Shaping a minibinder against an SRPBCC family protein

The target is an SRPBCC family protein from Rhodobacterales. Its binding site is a broad, largely hydrophobic surface formed by helices and strands, with several arginines and lysines around it.

Target sequence: MDFTARSDIEAPIDHVFAQVTDFPAFERSIMRRGGDVERIQGGDAPAVGTKWRVKFRMRGKDRVVMAEIVKVDAPHGLTVDVTSPSVDGTTRVELVALSRARTRLIVSADAGAKSIPAKLMMQSIRFAKGKTEQRFKDVVATFAKDVESRYRG

Starting binder: MSEPIGPLEFAVYLVVALDVLADIREEEGGRLSPEDYADLLDAALKIDSPPSDEAFDEVLREIR

A model of the two together, with the target as the first chain:
């Protein structure tokens, strides 16, 4: 299954890229939402090979995922792979400078099944994906607005 | 007011949520509809609350 969203941000590309790659902010956000996050490779500078172990306790089970930066093209984008026992995901961020003060953010996400239950679930959910796709667009738009707001403030 | 999530957080939450849904598929078999899975995934990806067992249980209860 796959999603894509686009938003235009009234901020320079370097500002937007810094917000997207603010790894300490990402870690704090995960912890605030109940996750246990450990950076097991890499530093704060955006680089291929930066890697986290993230754990959530959900439905009586520890849900452990590994997230890894697999591509960086500063300031134009990055790609993160996330893996779990049942699911692989890839999320790609692309930034296009529309002007010195305006940036187009394009986010795409793709998820694939690694297990039979995941395959069956994803085949089923495909027929009702519209709500989830709208959720993805709303998440990206809200993030984009926050990035713009932080630049002005 | 909740802080918005960025693309990295979303990437993690999407995979975590789908991993949970795979377990639910295994437990429930073919009983849940495509719309039921979409509702579960939407509940897990809400940006104004953390993913939680309560969110999943609420959707499952309403499905009956």
């Amino acid at each position: 299954m796959d999603f894509t969203a686009r938003s235009d941000i009234e901020a320079p590309i370097d500002h937007v890229f810094a917000q997207v790659t603010d790894f300490p902010a990402f870690e704090r956000s995960i912890m605030r939402r109940g996750g246990d996050v450990e950076r097991i490779q890499g530093g704060d500078a955006p680089a291929v090979g930066t890697k986290w172990r993230v754990k959530f306790r959900m439905r009586g089970k520890d849900r452990v995922v590994m997230a890894e930066i697999v591509k960086v093209d500063a300031p134009h984008g990055l790609t993160v792979d996330v893996t779990s026992p049942s699911v692989d995901g890839t999320t790609r961020v692309e930034l296009v400078a529309l002007s010195r003060a305006r940036t187009r953010l394009i986010v795409s996400a793709d998820a694939g099944a690694k297990s039979i239950p995941a395959k069956l679930m994803m085949q089923s959910i495909r027929f009702a994906k519209g709500k989830t796709e709208q959720r993805f667009k709303d998440v990206v738009a809200t993030f984009a607005k926050d990035v713009e707001s932080r630049y002005r403030g | 007011m909740s802080e918005p999530i960025g693309p990295l957080e979303f990437a993690v939450y999407l995979v975590v949520a789908l991993d949970v849904l795979a377990d639910i598929r295994e437990e429930e078999g073919g009983r849940l509809s495509p719309e039921d899975y979409a509702d579960l995934l939407d509940a897990a990806l809400k940006i104004d609350s953390p993913p939680s067992d309560e969110a999943f249980d609420e959707v499952l209860r309403e499905i009956r």

The 64-residue binder has three helices, the first of which makes most of the contacts. All structures and outcomes here are computed, so any statement about binding is a prediction rather than a measurement. Each step changes binder residues in the parent sequence, the best design so far, and is compared with it.

1. V15M/D23E scores about level with the parent sequence. In helix 1, Met15 keeps the target's Val82 but trades Val87 for Asp88 and Gly89. The longer Glu23 adds target Arg59 to its salt bridges with Lys61 and Arg63, while binder Asp19 loses its bridge to Arg63. Neither change is kept.

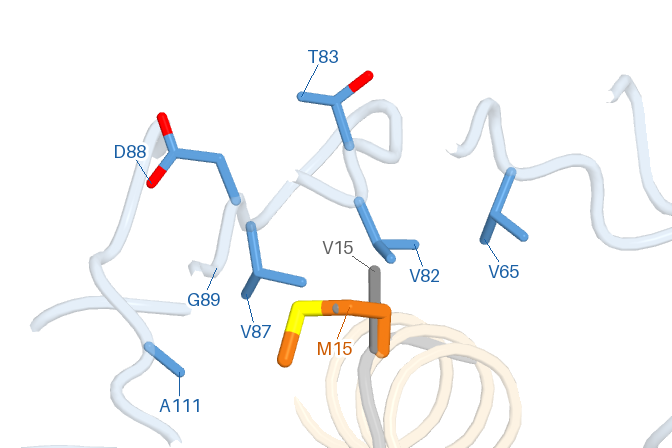
V15M near target Val82, Val87, Asp88 and Gly89, with the old side chain gray, the new one orange and target residues blue. Each close-up shows one of several predicted models, with close polar atoms joined by dashes; a bond that most other predictions lack is treated as absent in the text.

2. E26Q/L41M makes no clear difference and is dropped. Gln26 rests against the target's Pro117 as glutamate did, and Met41 in helix 2 covers the same Ile125 and Thr132 as leucine. Both are conservative swaps that preserve their partners.

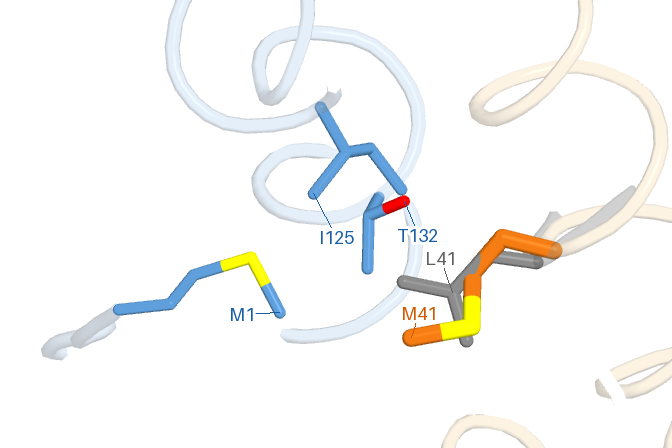
L41M beside target Met1, Ile125 and Thr132.

3. A38P/L45K is expected to be a weaker binder than the parent sequence. Position 38 shifts from the target's Ala128 to Lys131, and loop position 45, only a glancing contact as leucine, has no lasting partner as lysine. Proline lacks the backbone NH that a helix needs, so it may disturb helix 2, though the lysine could also contribute. Both are discarded.

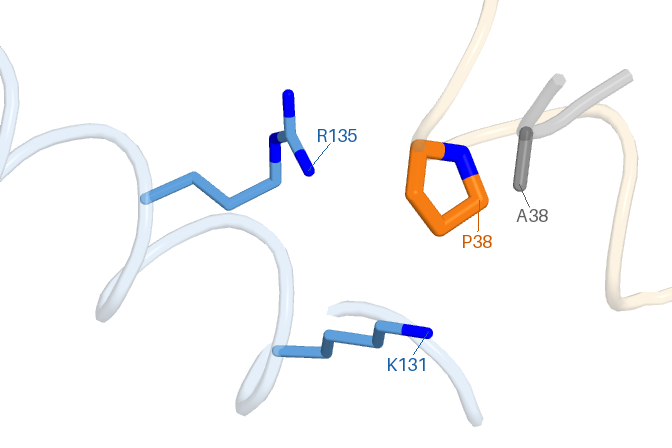
A38P near target Lys131 and Arg135, with the old binder laid onto the new pose.

4. F10Y/R25A/E26A scores much the same as the parent sequence, which stays. Tyr10 holds the target's Phe136 and also reaches Val139. Ala25 gives up Leu120 and Met121, though both alanines still touch Pro117. Long side chains at this end of helix 1 appear dispensable, unless the tyrosine masks their loss.

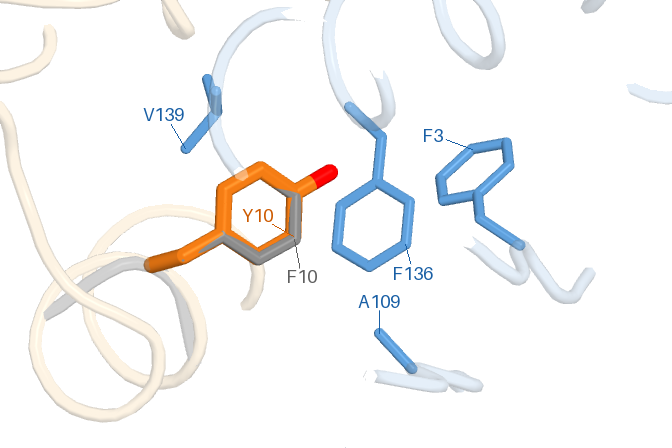
F10Y among target Phe3, Ala109, Phe136 and Val139.

5. With V16W/D39E, predicted binding is essentially unchanged. The bulky Trp16 keeps the target's Phe56 and swaps Val65 for Met58 and Arg63, while binder Val20 and Ile24 lose Arg59. In helix 2, Glu39 fails to maintain the aspartate's salt bridge with target Lys131. The pair is set aside.

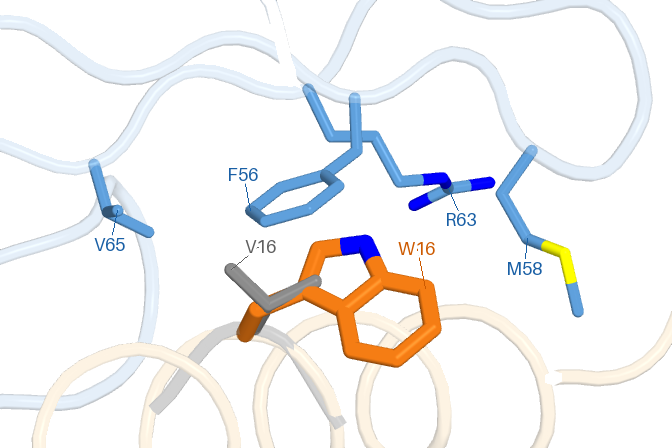
V16W with target Phe56, Met58, Arg63 and Val65.

6. V12R/V15F/Y37N scores below the parent sequence and is not retained. Arg12 keeps the target's Phe26 but loses Val54, and it brings a charge into hydrophobic surroundings, a plausible cost. Phe15 adds Gly89 and Ala111 to the valine's contacts. Asn37 hydrogen-bonds to Ser124 but no longer covers Met121 as the tyrosine ring did. The blame cannot be assigned to one change.

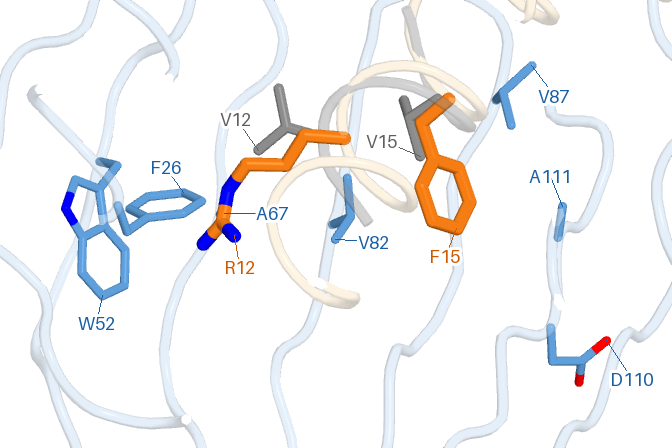
V15F and V12R amid target Phe26, Trp52, Ala67, Val82, Val87 and Ala111.

7. P4D/E26H comes out about even. In the opening loop, proline lay against the target's Thr142 and Asp146. Asp4 forms a salt bridge with Arg150, but sits near the like charge of Asp146, and binder Glu3 loses its own bridge to Arg150, so the effects may cancel. His26 still touches target Pro117. The parent sequence stands.

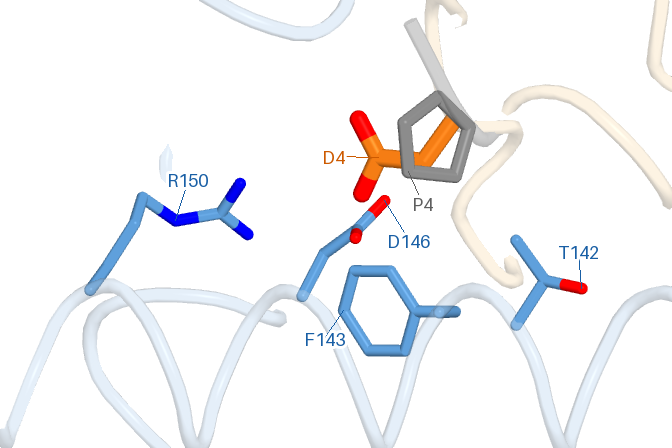
P4D near target Thr142, Phe143, Asp146 and Arg150.

8. V12A/L41A is expected to bind about as well as the parent sequence, and is left behind. Ala12 loses the target's Phe26 and Val54, only grazing Val65 and Val82, while Ala41 keeps Ile125 but not Thr132. The contacts do not explain why trimming two hydrophobic side chains costs so little.

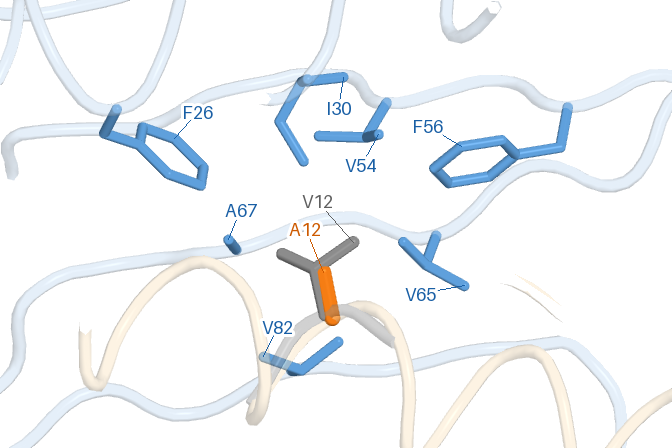
V12A surrounded by target Phe26, Val54, Val65 and Val82.

9. L14Q/L21I scores on a par with the parent sequence. Leu14 leaned on the target's Phe3, whereas the polar Gln14 merely brushes it and nearby residues. Ile21 takes over leucine's contact with Met121. Position 14 seems to contribute little, and neither change carries forward.

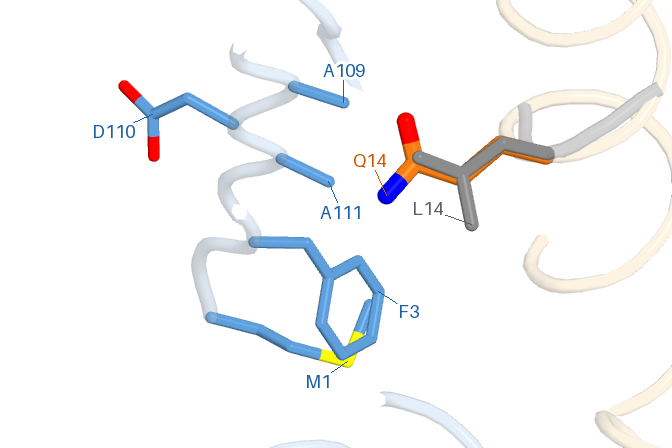
L14Q beside target Met1, Phe3, Ala109 and Ala111.

10. G6L/A11Y/D19Q leaves the prediction roughly where it was. Leu6 reaches the target's Phe26, Ser29 and Phe143, where glycine made almost no contact. Tyr11 spreads from Thr91 across the strands, hydrogen-bonding to the backbone of Thr90 and Asp110. Gln19 loses the Arg63 salt bridge and the hydrogen bonds to Ser84 and Ser86, bonding to the Val64 backbone instead. Gains may offset losses, and the set is dropped.

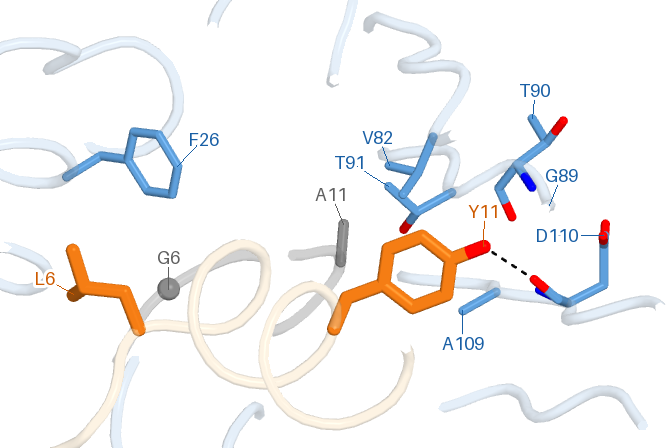
A11Y and G6L with target Phe26, Val82, Thr90, Thr91 and Asp110.

11. E9L/R25L gives what is expected to be a weaker binder, so the parent sequence remains. Leu9 touches the target's Phe26 and Arg33 but cannot make the glutamate's hydrogen bond to Ser29. Leu25 retains the arginine's partners, Pro117, Leu120 and Met121. Since position 25 accepted alanine in step 4, the lost polar group at position 9 is the likelier cause.

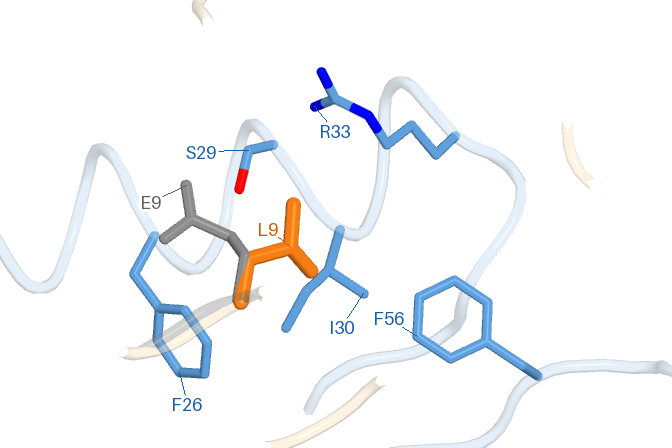
E9L near target Phe26, Ser29, Ile30 and Arg33.

12. V12P/L41F scores close to the parent sequence and is not adopted. Pro12 exchanges the target's Phe26 and Val54 for Val82, while the larger Phe41 adds Met1 to Ile125 and Thr132. A proline within helix 1 might be expected to hurt, and the contacts leave its tolerance unexplained.

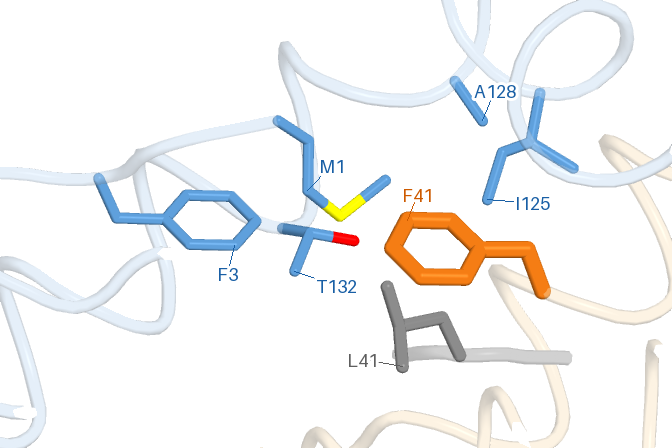
L41F among target Met1, Phe3, Ile125 and Thr132.

13. D23E/E26Q/D42N brings no appreciable shift in predicted binding. Glu23 preserves the salt bridges to the target's Lys61 and Arg63, and Gln26 stays on Pro117. In helix 2, the neutral Asn42 replaces a salt bridge to Arg135 with a hydrogen bond involving the backbone, suggesting that this charge is optional. None is kept.

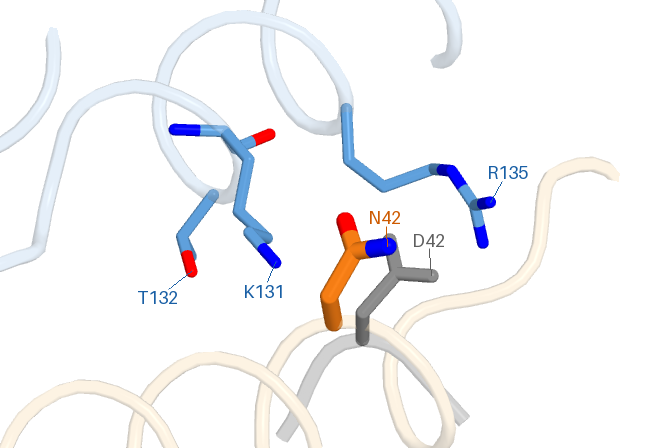
D42N beside target Lys131, Thr132 and Arg135.

14. F10Y/V12I/D53N also scores alongside the parent sequence, which is retained. Tyr10 again adds the target's Val139, and the slightly larger Ile12 adds Ala67 to Phe26 and Val54. In helix 3, Asn53 loses Met58 but keeps the hydrogen bond to the Arg59 backbone, which needs no negative charge.

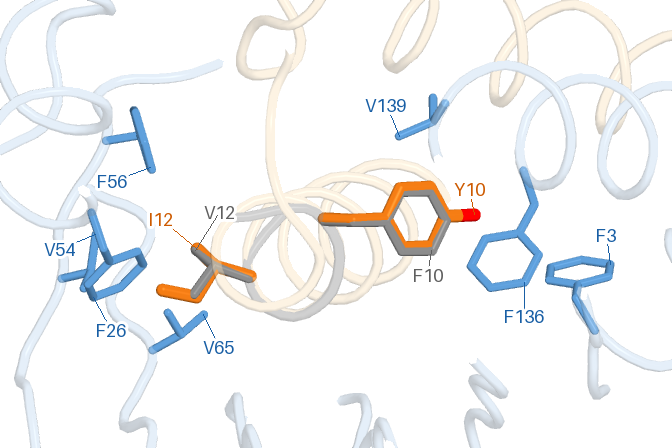
V12I and F10Y with target Phe26, Val54, Phe136 and Val139.

15. P7L/F10Y scores above the parent sequence and takes its place. At the start of helix 1, Leu7 keeps the target's Val93 and Phe143 and trades Val107 for Leu105, plausibly reaching further into this hydrophobic pocket than proline could. Tyr10 spans Phe136 and Val139. The tyrosine brought no net gain in steps 4 and 14, which points toward leucine, although leucine is never tested alone.

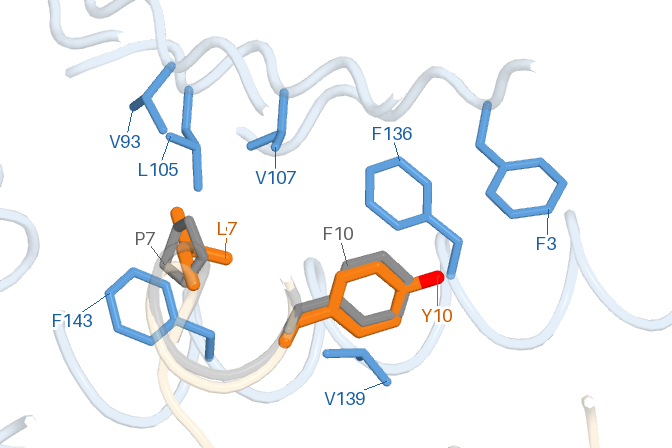
P7L and F10Y against target Val93, Leu105, Val107, Phe136, Val139 and Phe143.

16. E35R/K46L scores below the new parent sequence and is rejected. In helix 2, Arg35 only skims the target's Ala128, where glutamate rested, and binder Pro34 loses Phe127. Loop position 46 hardly meets Arg135 and Val139 as either lysine or leucine. These small shifts explain little, though repulsion between Arg35 and the target's basic residues is possible.

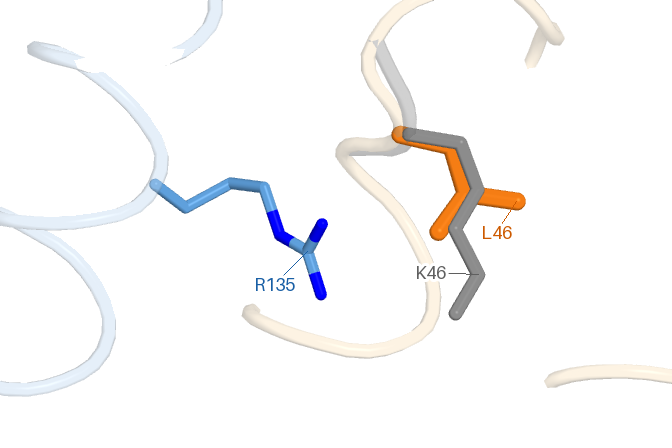
K46L near target Arg135.

17. L14F/D42S/I47P is expected to bind much like the parent sequence. Phe14 settles against the target's Phe3, Ala109 and Ala111, where leucine was only loosely in touch. Ser42 exchanges the Arg135 salt bridge for hydrogen bonds to Thr132. In the loop, Pro47 keeps Val139 and Thr142 but loses Asp138. The set is not carried forward.

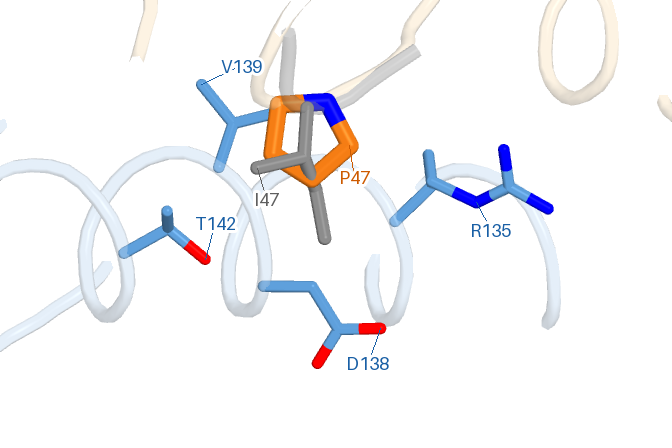
I47P with target Arg135, Asp138, Val139 and Thr142.

18. D19E/I47P/P50A is expected to be a stronger binder and becomes the parent sequence. Glu19 gives up the salt bridge to the target's Arg63. Its extra reach preserves the hydrogen bonds to Ser84 and the Ser86 backbone, and adds bonds to the Ser86 side chain and Val87 backbone. Pro47 trades Asp138 for Arg135, and Ala50 touches Arg33 as proline did. The richer hydrogen bonding is an attractive explanation, but no change is isolated.

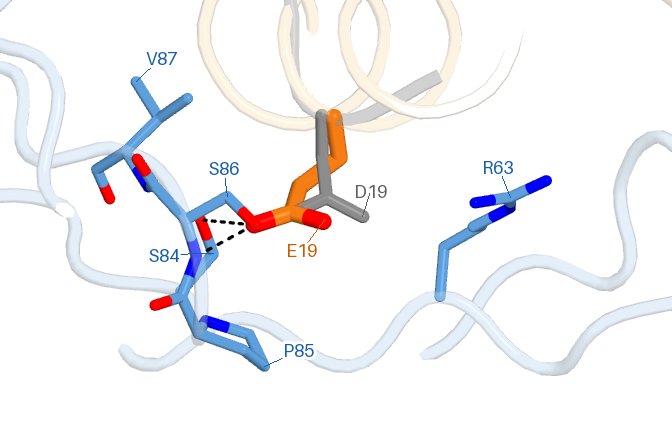
D19E beside target Arg63, Ser84, Pro85, Ser86 and Val87.

The best design comes from step 18 and carries P7L/F10Y/D19E/I47P/P50A. It scores far above the starting binder, with a confidently predicted interface.

Final binder: MSEPIGLLEYAVYLVVALEVLADIREEEGGRLSPEDYADLLDAALKPDSAPSDEAFDEVLREIR

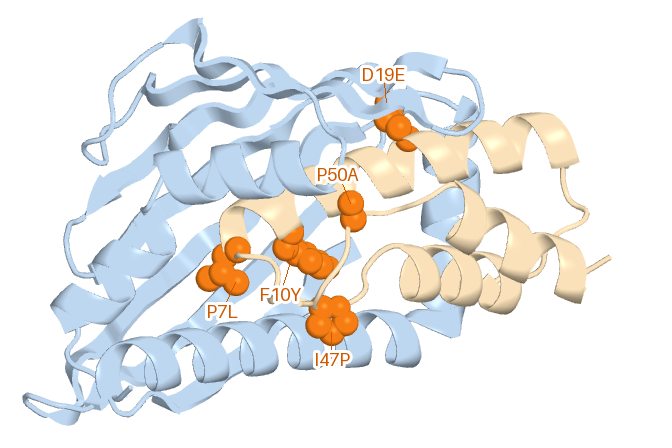
The final complex, with the target pale blue, the binder pale orange and side chains that differ from the start as orange spheres.

The predictions favor a first helix that lays hydrophobic side chains along the site. Binder Leu7 suits the pocket of target Val93, Leu105, Val107 and Phe143, and an aromatic residue at position 10 covers Phe136. Binder Leu8, Tyr13 and Leu18 continue that face, although they are never varied. Among polar positions, the predictions favor Glu9 bonded to target Ser29 and Glu19 bonded around Ser84 to Val87, with an acid at 23 facing Lys61 and Arg63. The loop changes Pro47 and Ala50 belong to the best combination, but their separate value is unknown.

Binder positions 14, 26, 41 and 42 appear permissive, and extra contacts alone often bring no predicted gain. The changes to be wary of are arginine at 12 or 35, proline at 38, leucine at 9 and loss of the ring at 37, bearing in mind that each scores lower only in the company of other changes.